The target is a cation efflux protein cytoplasmic domain-containing protein from Bacillota, with its residues unprefixed here: MDPIITDDEEVNRLKKMTEEIVTNIDQRFTIHDFRIVKGETHTNLIFDVVVPAELDVPATKLIHRIEKAIKAEDPNYYPVITVDKNYVSTCINETI

The starting antibody Fv, numbered sequentially along its heavy (H:) and light (L:) chains, is: VH: EVQLVESGGDLVKPGGSLKLSCAASGFTFSNYAMSWVRQTPDKRLEWVATILSSGSRKYYPDSVKGRFTISRDNAKNTLYLQMSSLKSEDSAMYYCARLQSKLNDNGGYWGQGTLVTVSA VL: DIVMTQSPSSLTVTAGEKVTMSCTSSQSDDYYSGDDDDLTWYQQKPGQPPKVLIYWVDIRQSGVPDRFTGSGSGTDFTLTISSVQAEDLAVYYCQNEHGNIITFGGGTKLELK

This is the structural model for those sequences.
Amino acid sequence: MDPIITDDEEVNRLKKMTEEIVTNIDQRFTIHDFRIVKGETHTNLIFDVVVPAELDVPATKLIHRIEKAIKAEDPNYYPVITVDKNYVSTCINETI
Amino acid sequence: EVQLVESGGDLVKPGGSLKLSCAASGFTFSNYAMSWVRQTPDKRLEWVATILSSGSRKYYPDSVKGRFTISRDNAKNTLYLQMSSLKSEDSAMYYCARLQSKLNDNGGYWGQGTLVTVSA
Amino acid sequence: DIVMTQSPSSLTVTAGEKVTMSCTSSQSDDYYSGDDDDLTWYQQKPGQPPKVLIYWVDIRQSGVPDRFTGSGSGTDFTLTISSVQAEDLAVYYCQNEHGNIITFGGGTKLELK
Repeated sequence: MDPIITDDEEVNRLKKMTEEIVTNIDQRFTIHDFRIVKGETHTNLIFDVVVPAELDVPATKLIHRIEKAIKAEDPNYYPVITVDKNYVSTCINETI
Repeated sequence: EVQLVESGGDLVKPGGSLKLSCAASGFTFSNYAMSWVRQTPDKRLEWVATILSSGSRKYYPDSVKGRFTISRDNAKNTLYLQMSSLKSEDSAMYYCARLQSKLNDNGGYWGQGTLVTVSA
Repeated sequence: DIVMTQSPSSLTVTAGEKVTMSCTSSQSDDYYSGDDDDLTWYQQKPGQPPKVLIYWVDIRQSGVPDRFTGSGSGTDFTLTISSVQAEDLAVYYCQNEHGNIITFGGGTKLELK
């Protein structure tokens, strides 16, 4: 355990929960920029999911699956998800 | 290469208790939610329990809630089902399963099952 | 309670025929109104555990032949085998997830004449 890295045990717990959910869908998935915004009745979980560029599943289907799994943990959790693709690009090194 | 091997099935009397085990190999067990599913003699499939990868959340249908407890030991790659207050309708082949199919991976793995018979 | 109803309960067909079987949920997923995105089709041969054919309604599992196709939306889903072969003799089950509850259909048994 490394308590010096984070002072907010709730944020770290929810981040780990979210990492578990996305890796259960695909072990290559990662999350970035995880944060929460707490309201009076619900908590927003805001994050990016990075997926392989070759993935041939619509982003809306992935978002729906992740949202459903997060809601299953607590119906007061409201995920806000952006899906980013991890591209491998070929750089052409040309001089004008 | 994924293997799930159940054990602990037995003949028990109504009201009895039994603990099933499932040894997992060929994948990173701690990354996956795991489930127990049973197949009754009439070939119907019935979901029994699910536990998330960390063990933090457990889910059951009403038919077994309060009588069965799913658990896991991620250090030993082992899934468990503690059954109590057993009834004749609990007689089934019990499968250990990784139900969620991962994208671009061979998900949806089931063991060979372990037989539980509840009979007077 | 959510019920998954499969029909027909059994089919007897000739090799090479197209087969269609259905799976109907008594309730759609409340979170997304009308779409169940966890619908899975299993094949179970005698003496074997079930094997995934199709997951997330229409995504074919790796190694499953192209003749197997999943489709559907809302509460009504279909598994189609475009040209049945001898190795396709099995019982086919659908499975869905509503909230945290997993429910299986009663199965469709496929036999050859």

All structures and binding outcomes here are computed predictions rather than measurements.

Does H:L103W move predicted binding up, down, or leave it flat? Down. In CDR-H3, the leucine rests against I25, D26, L55 and V57 and makes a backbone hydrogen bond with I25. With tryptophan, the complex cannot be modelled reliably, perhaps because the ring fits this largely nonpolar patch poorly. The starting design remains the template, the best so far.

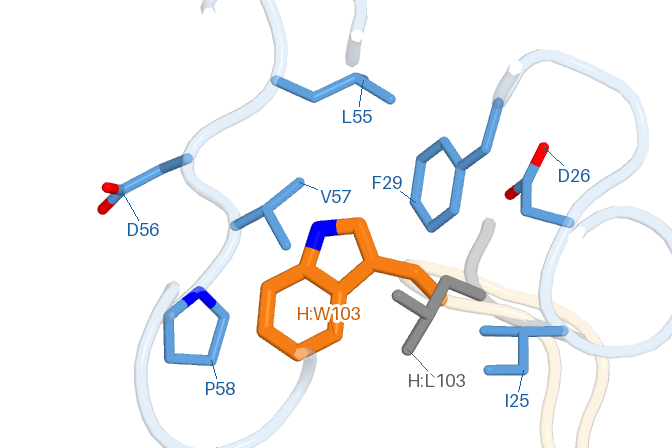
H:L103W near I25, L55 and V57, with the old side chain gray, the new one orange and target residues blue. The close-ups each come from a single predicted structure, whose polar contacts are dashed; a bond that most other predictions lack is treated as absent in the text.

How is H:Q100F + L:G99K predicted to bind compared with the template? More tightly. In CDR-H3, H:Q100 only grazed N24, and neither new residue keeps a steady target contact, though L:D37 gains a backbone hydrogen bond to R65. The benefit may be indirect and cannot be assigned to either mutation. This mutant becomes the template.

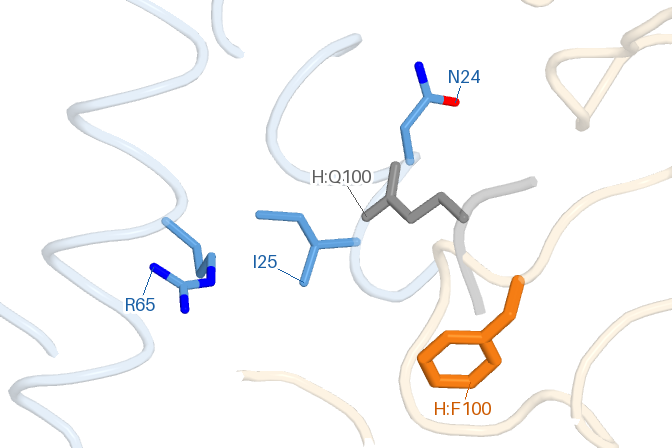
H:Q100F with N24, I25 and R65.

What's the verdict on H:L103S? Unfavourable, with weaker predicted binding. Small, polar serine replaces the leucine lying against I25, D26 and V57, and no dependable pose emerges. This template seems to rely on that nonpolar contact.

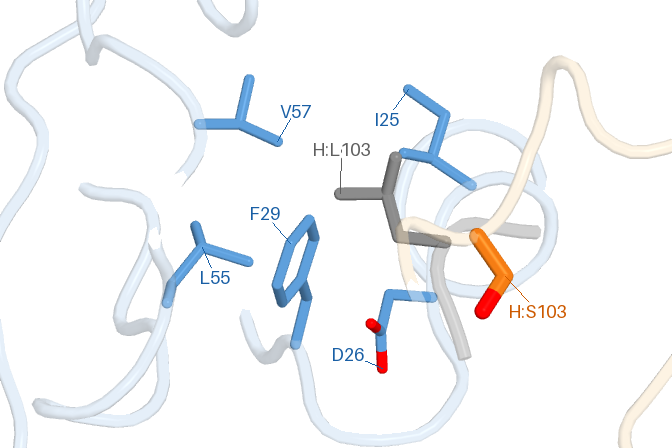
H:L103S with I25, D26 and V57.

Would you expect H:L103D to loosen the binder's hold? Yes, the predicted hold loosens, and the binder's placement becomes uncertain. Aspartate is near leucine in size, but it would bring a negative charge beside nonpolar I25 and V57 and acidic D26, probably a poor match.

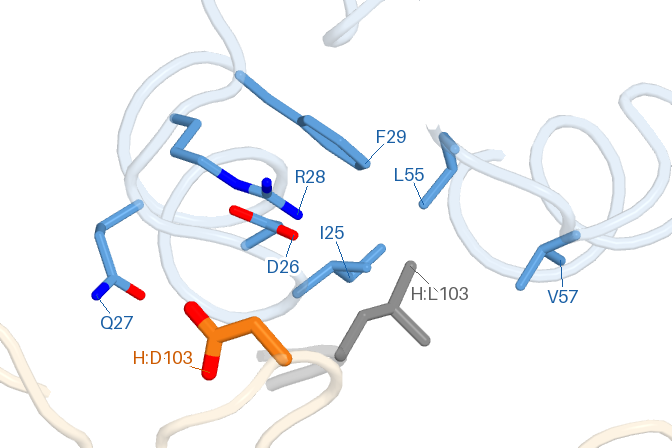
H:L103D laid onto the earlier design's pose, near I25, D26 and V57.

Is predicted binding up, down, or flat for H:L103S + L:Y32F? Down, with no trustworthy pose. In CDR-L1, L:Y32 leans on H64 and E67 and hydrogen-bonds to E67, which phenylalanine's side chain cannot do. Since H:L103S already hurts this template alone, the hydroxyl's worth remains unclear.

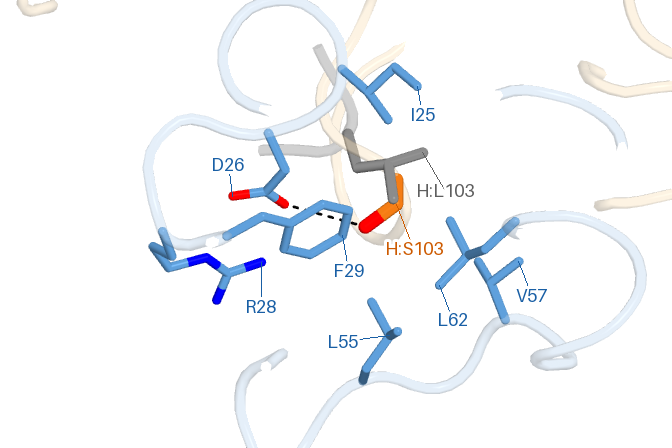
H:L103S with I25, L55 and V57.

How does L:W56I + L:K99Q compare with the template? It is predicted to bind far more weakly. In CDR-L2, L:W56 spreads across I25, V57, K61, L62 and R65, with a backbone hydrogen bond to K61, whereas L:K99 has no steady partner. The mutant's pose is unresolved. Losing the broad ring is the likelier cause, though the mutations are not separated.

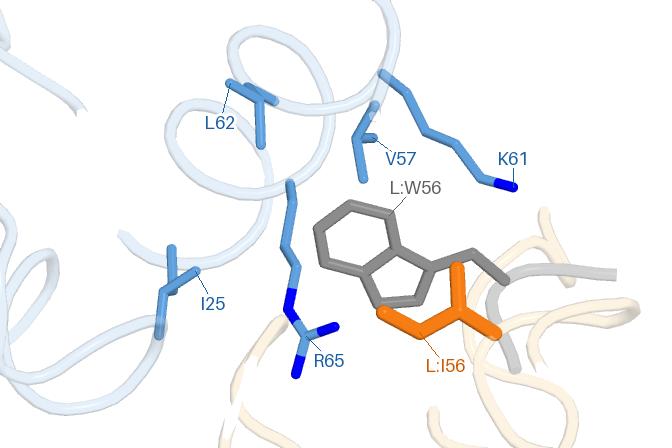
L:W56I with I25, V57, K61, L62 and R65.

What's the verdict on L:W56Y? Unfavourable: predicted binding weakens. Tyrosine is still aromatic, yet it yields no convincing complex. Tryptophan's larger double ring probably does better at covering both the nonpolar residues and the long stems of K61 and R65.

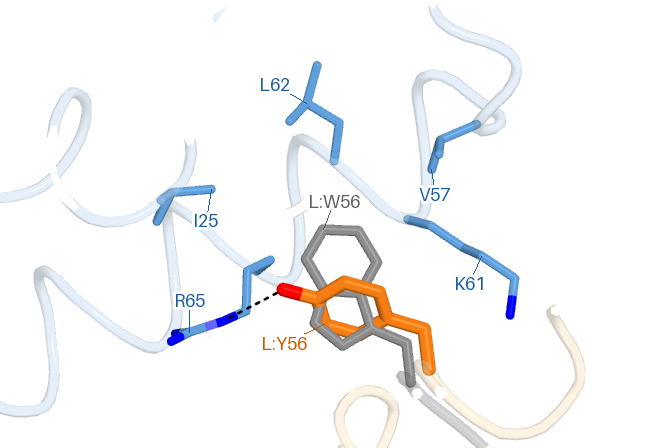
L:W56Y with I25, V57, K61, L62 and R65.

Would L:D58Y loosen the hold? Yes, according to the prediction. This CDR-L2 aspartate forms a salt bridge with K61 that neutral tyrosine cannot replace, and the pose becomes doubtful. Charge pairing appears more useful here than bulk.

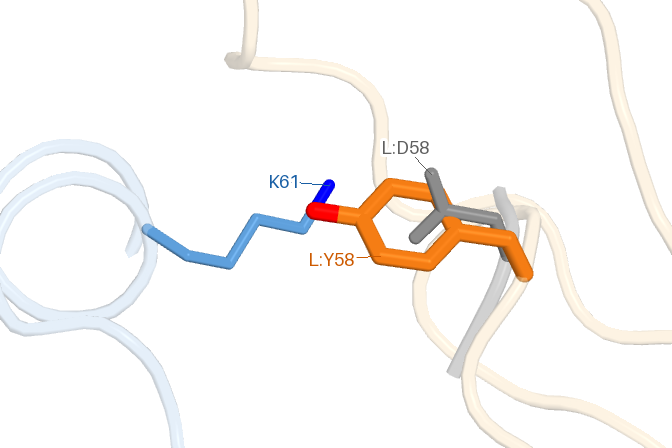
L:D58Y beside K61.

Up, down, or flat for H:R57Y? Predicted binding is about flat. In this template, the CDR-H2 arginine has no steady contact. Tyrosine settles against M17, E20 and E73, and H:S54 gains a backbone hydrogen bond to E20, but added contacts need not bring a net benefit. The template keeps arginine.

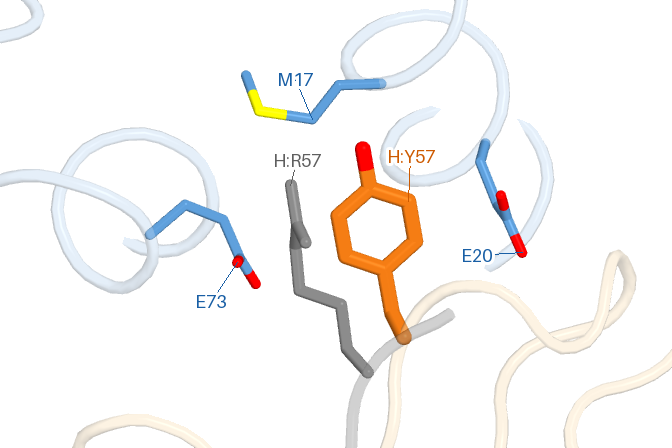
H:R57Y with M17, E20 and E73.

How does H:S101A + L:Y32M bind relative to the template? More weakly, the model predicts, and without a clear pose. H:S101 in CDR-H3 only brushes N24 and I25, while methionine removes the ring and hydroxyl that L:Y32 presents to H64 and E67. That makes the tyrosine the stronger suspect, although serine could help shape its loop.

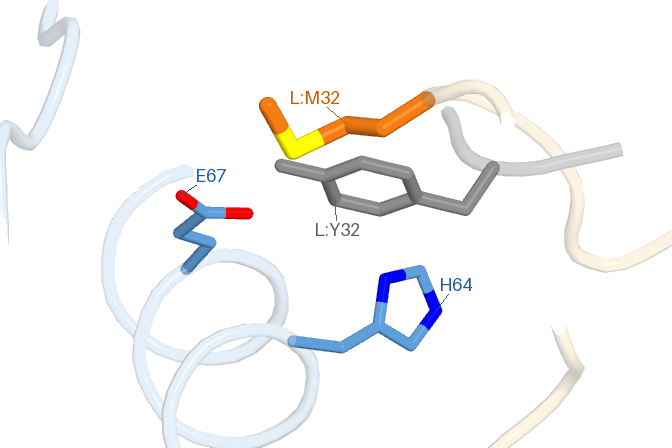
L:Y32M with H64 and E67.

What's the verdict on L:N100L? Unfavourable, with weaker predicted binding. This CDR-L3 asparagine has no persistent target contact, and the leucine mutant cannot be placed with confidence, so contacts do not explain the loss.

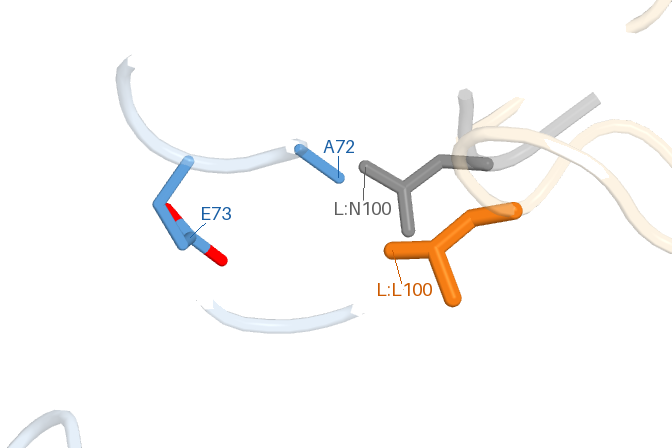
L:N100L near A72 and E73.

Would you expect H:S53Q to loosen the hold? No, it is predicted to tighten it. The CDR-H2 serine lacked a steady partner. Glutamine lies against E20, makes hydrogen bonds with it involving each residue's backbone, and hydrogen-bonds to T23. Its longer reach and amide seem to suit this polar helix face. Elsewhere, H:Y32 meets Q27, H:R57 meets M17 and H:S54 gains a backbone hydrogen bond to E20, while H:L103 loses its bond to I25. This is the new template.

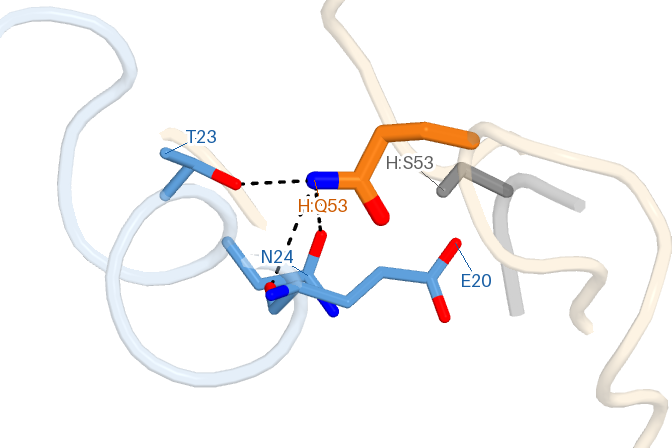
H:S53Q with E20, T23 and N24.

Does H:F100L + L:E97D send predicted binding up, down, or leave it flat? Down. H:F100 now rests on N24, as does its leucine replacement, and either acid at CDR-L3 position L:97 only skims K68. These similar contacts explain neither the decline nor which mutation causes it.

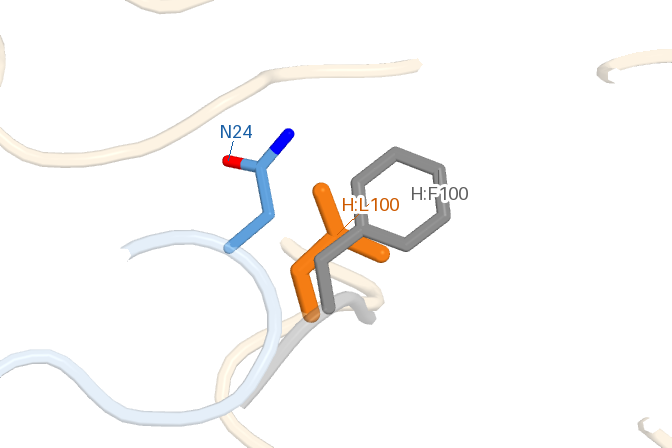
H:F100L beside N24.

How does H:L103S compare with the current template? It is predicted to bind about equally well. Leucine here contacts I25, F29 and L55, whereas serine touches and hydrogen-bonds to Q27. That polar contact may offset the lost packing, and H:Q53 may steady the complex. The same mutation hurt earlier, so its cost depends on the background. Leucine stays.

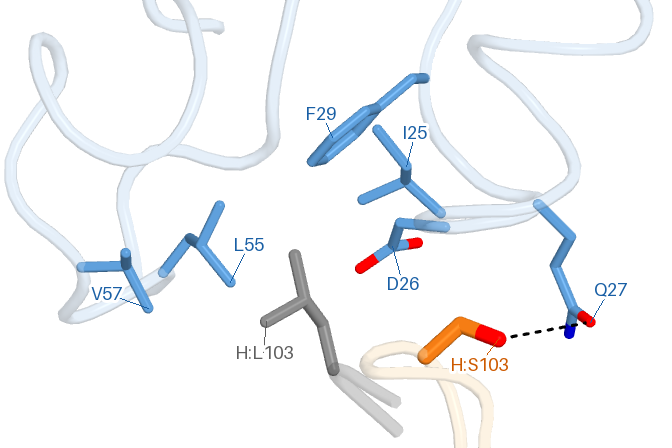
H:L103S with I25, Q27, F29 and L55.

What's the verdict on H:L52K? Strongly favourable: predicted binding improves greatly. The CDR-H2 leucine sat against acidic E20, while lysine makes only glancing contact with E20 and N24. Around it, H:R57 gains a salt bridge to E20 and no longer sits close to the like-charged R13, H:N31 replaces H:Y32 against Q27, and H:K102 reaches I25, though L:W56 loses V57. A better charge match and repositioned neighbours plausibly account for the gain. This mutant becomes the template.

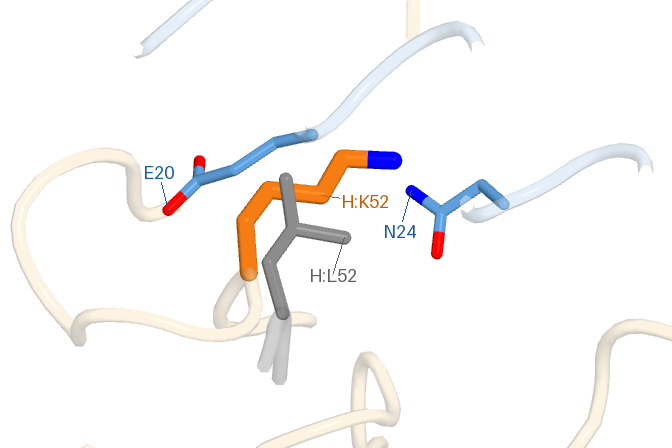
H:L52K with E20 and N24.

Would H:N31S + H:L103R loosen the hold? Yes, the predicted hold is far weaker. In CDR-H1, serine retains little of asparagine's contact with Q27. Arginine forms a salt bridge with D56 but gives up leucine's contacts with I25, D26, L55 and V57, including the restored backbone bond to I25. H:K102 also loses its bond to Q27, and L:D36 leaves K68. New contacts, including an L:D38 salt bridge to R65, evidently fail to compensate, though neither mutation can be blamed alone.

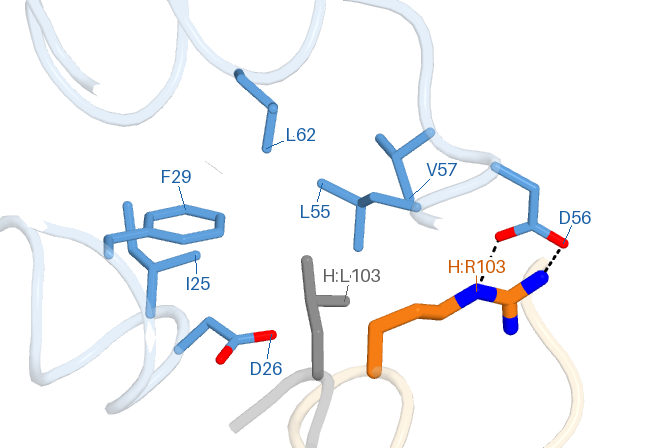
H:L103R with I25, L55, D56 and V57.

Up, down, or flat for H:K102N? Predicted binding goes down. This CDR-H3 lysine lies along N24 and I25 and hydrogen-bonds to Q27 and the T23 backbone. Asparagine, probably too short to span them, keeps only I25. The contacts of H:N31 with Q27 and L:D58 with K61 also disappear, although L:D38 pairs with R65. The template stands.

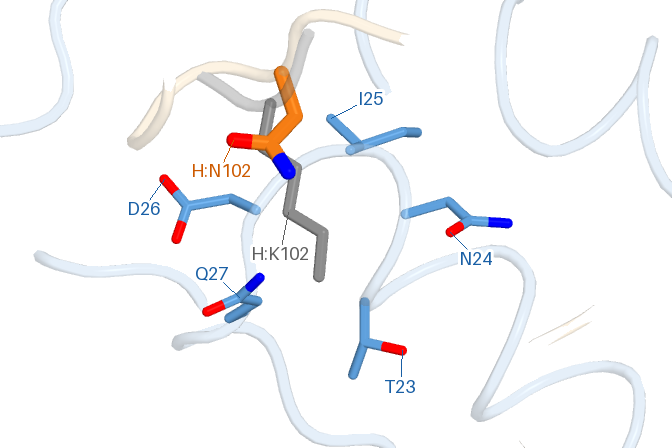
H:K102N with T23, N24, I25 and Q27.

The best design overall carries H:L52K + H:S53Q + H:Q100F + L:G99K. Its interface is confidently modelled, and it is predicted to bind far better than the start: VH: EVQLVESGGDLVKPGGSLKLSCAASGFTFSNYAMSWVRQTPDKRLEWVATIKQSGSRKYYPDSVKGRFTISRDNAKNTLYLQMSSLKSEDSAMYYCARLFSKLNDNGGYWGQGTLVTVSA VL: DIVMTQSPSSLTVTAGEKVTMSCTSSQSDDYYSGDDDDLTWYQQKPGQPPKVLIYWVDIRQSGVPDRFTGSGSGTDFTLTISSVQAEDLAVYYCQNEHKNIITFGGGTKLELK

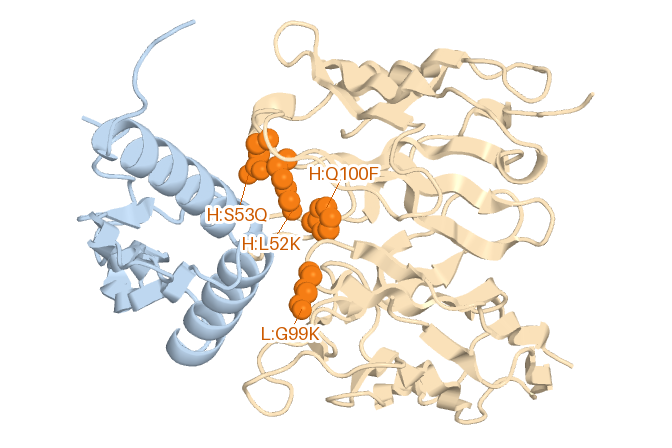
The final complex, with the target pale blue, the binder pale orange and side chains differing from the start as orange spheres.

Against this target, the predictions favour polar and positive residues facing E20, T23 and N24: lysine at H:52, glutamine at H:53 and a long lysine at H:102. H:S54, H:R57 and H:Y59 add bonds to E20 and E73, although tyrosine was tolerated at H:57. Around I25, they favour leucine at H:103 and tryptophan at L:56. The basic helix bearing K61, R65 and K68 is met by aspartates at L:58 and in CDR-L1, with L:Y32 engaging H64 and E67. H:F100 and L:K99 are worth keeping together, as is L:N100, which hydrogen-bonds to E73 in the final model.

The predictions discourage bulky or charged replacements at H:103, where serine at best breaks even, as well as a smaller side chain at L:56 or H:102 and loss of the acid facing K61.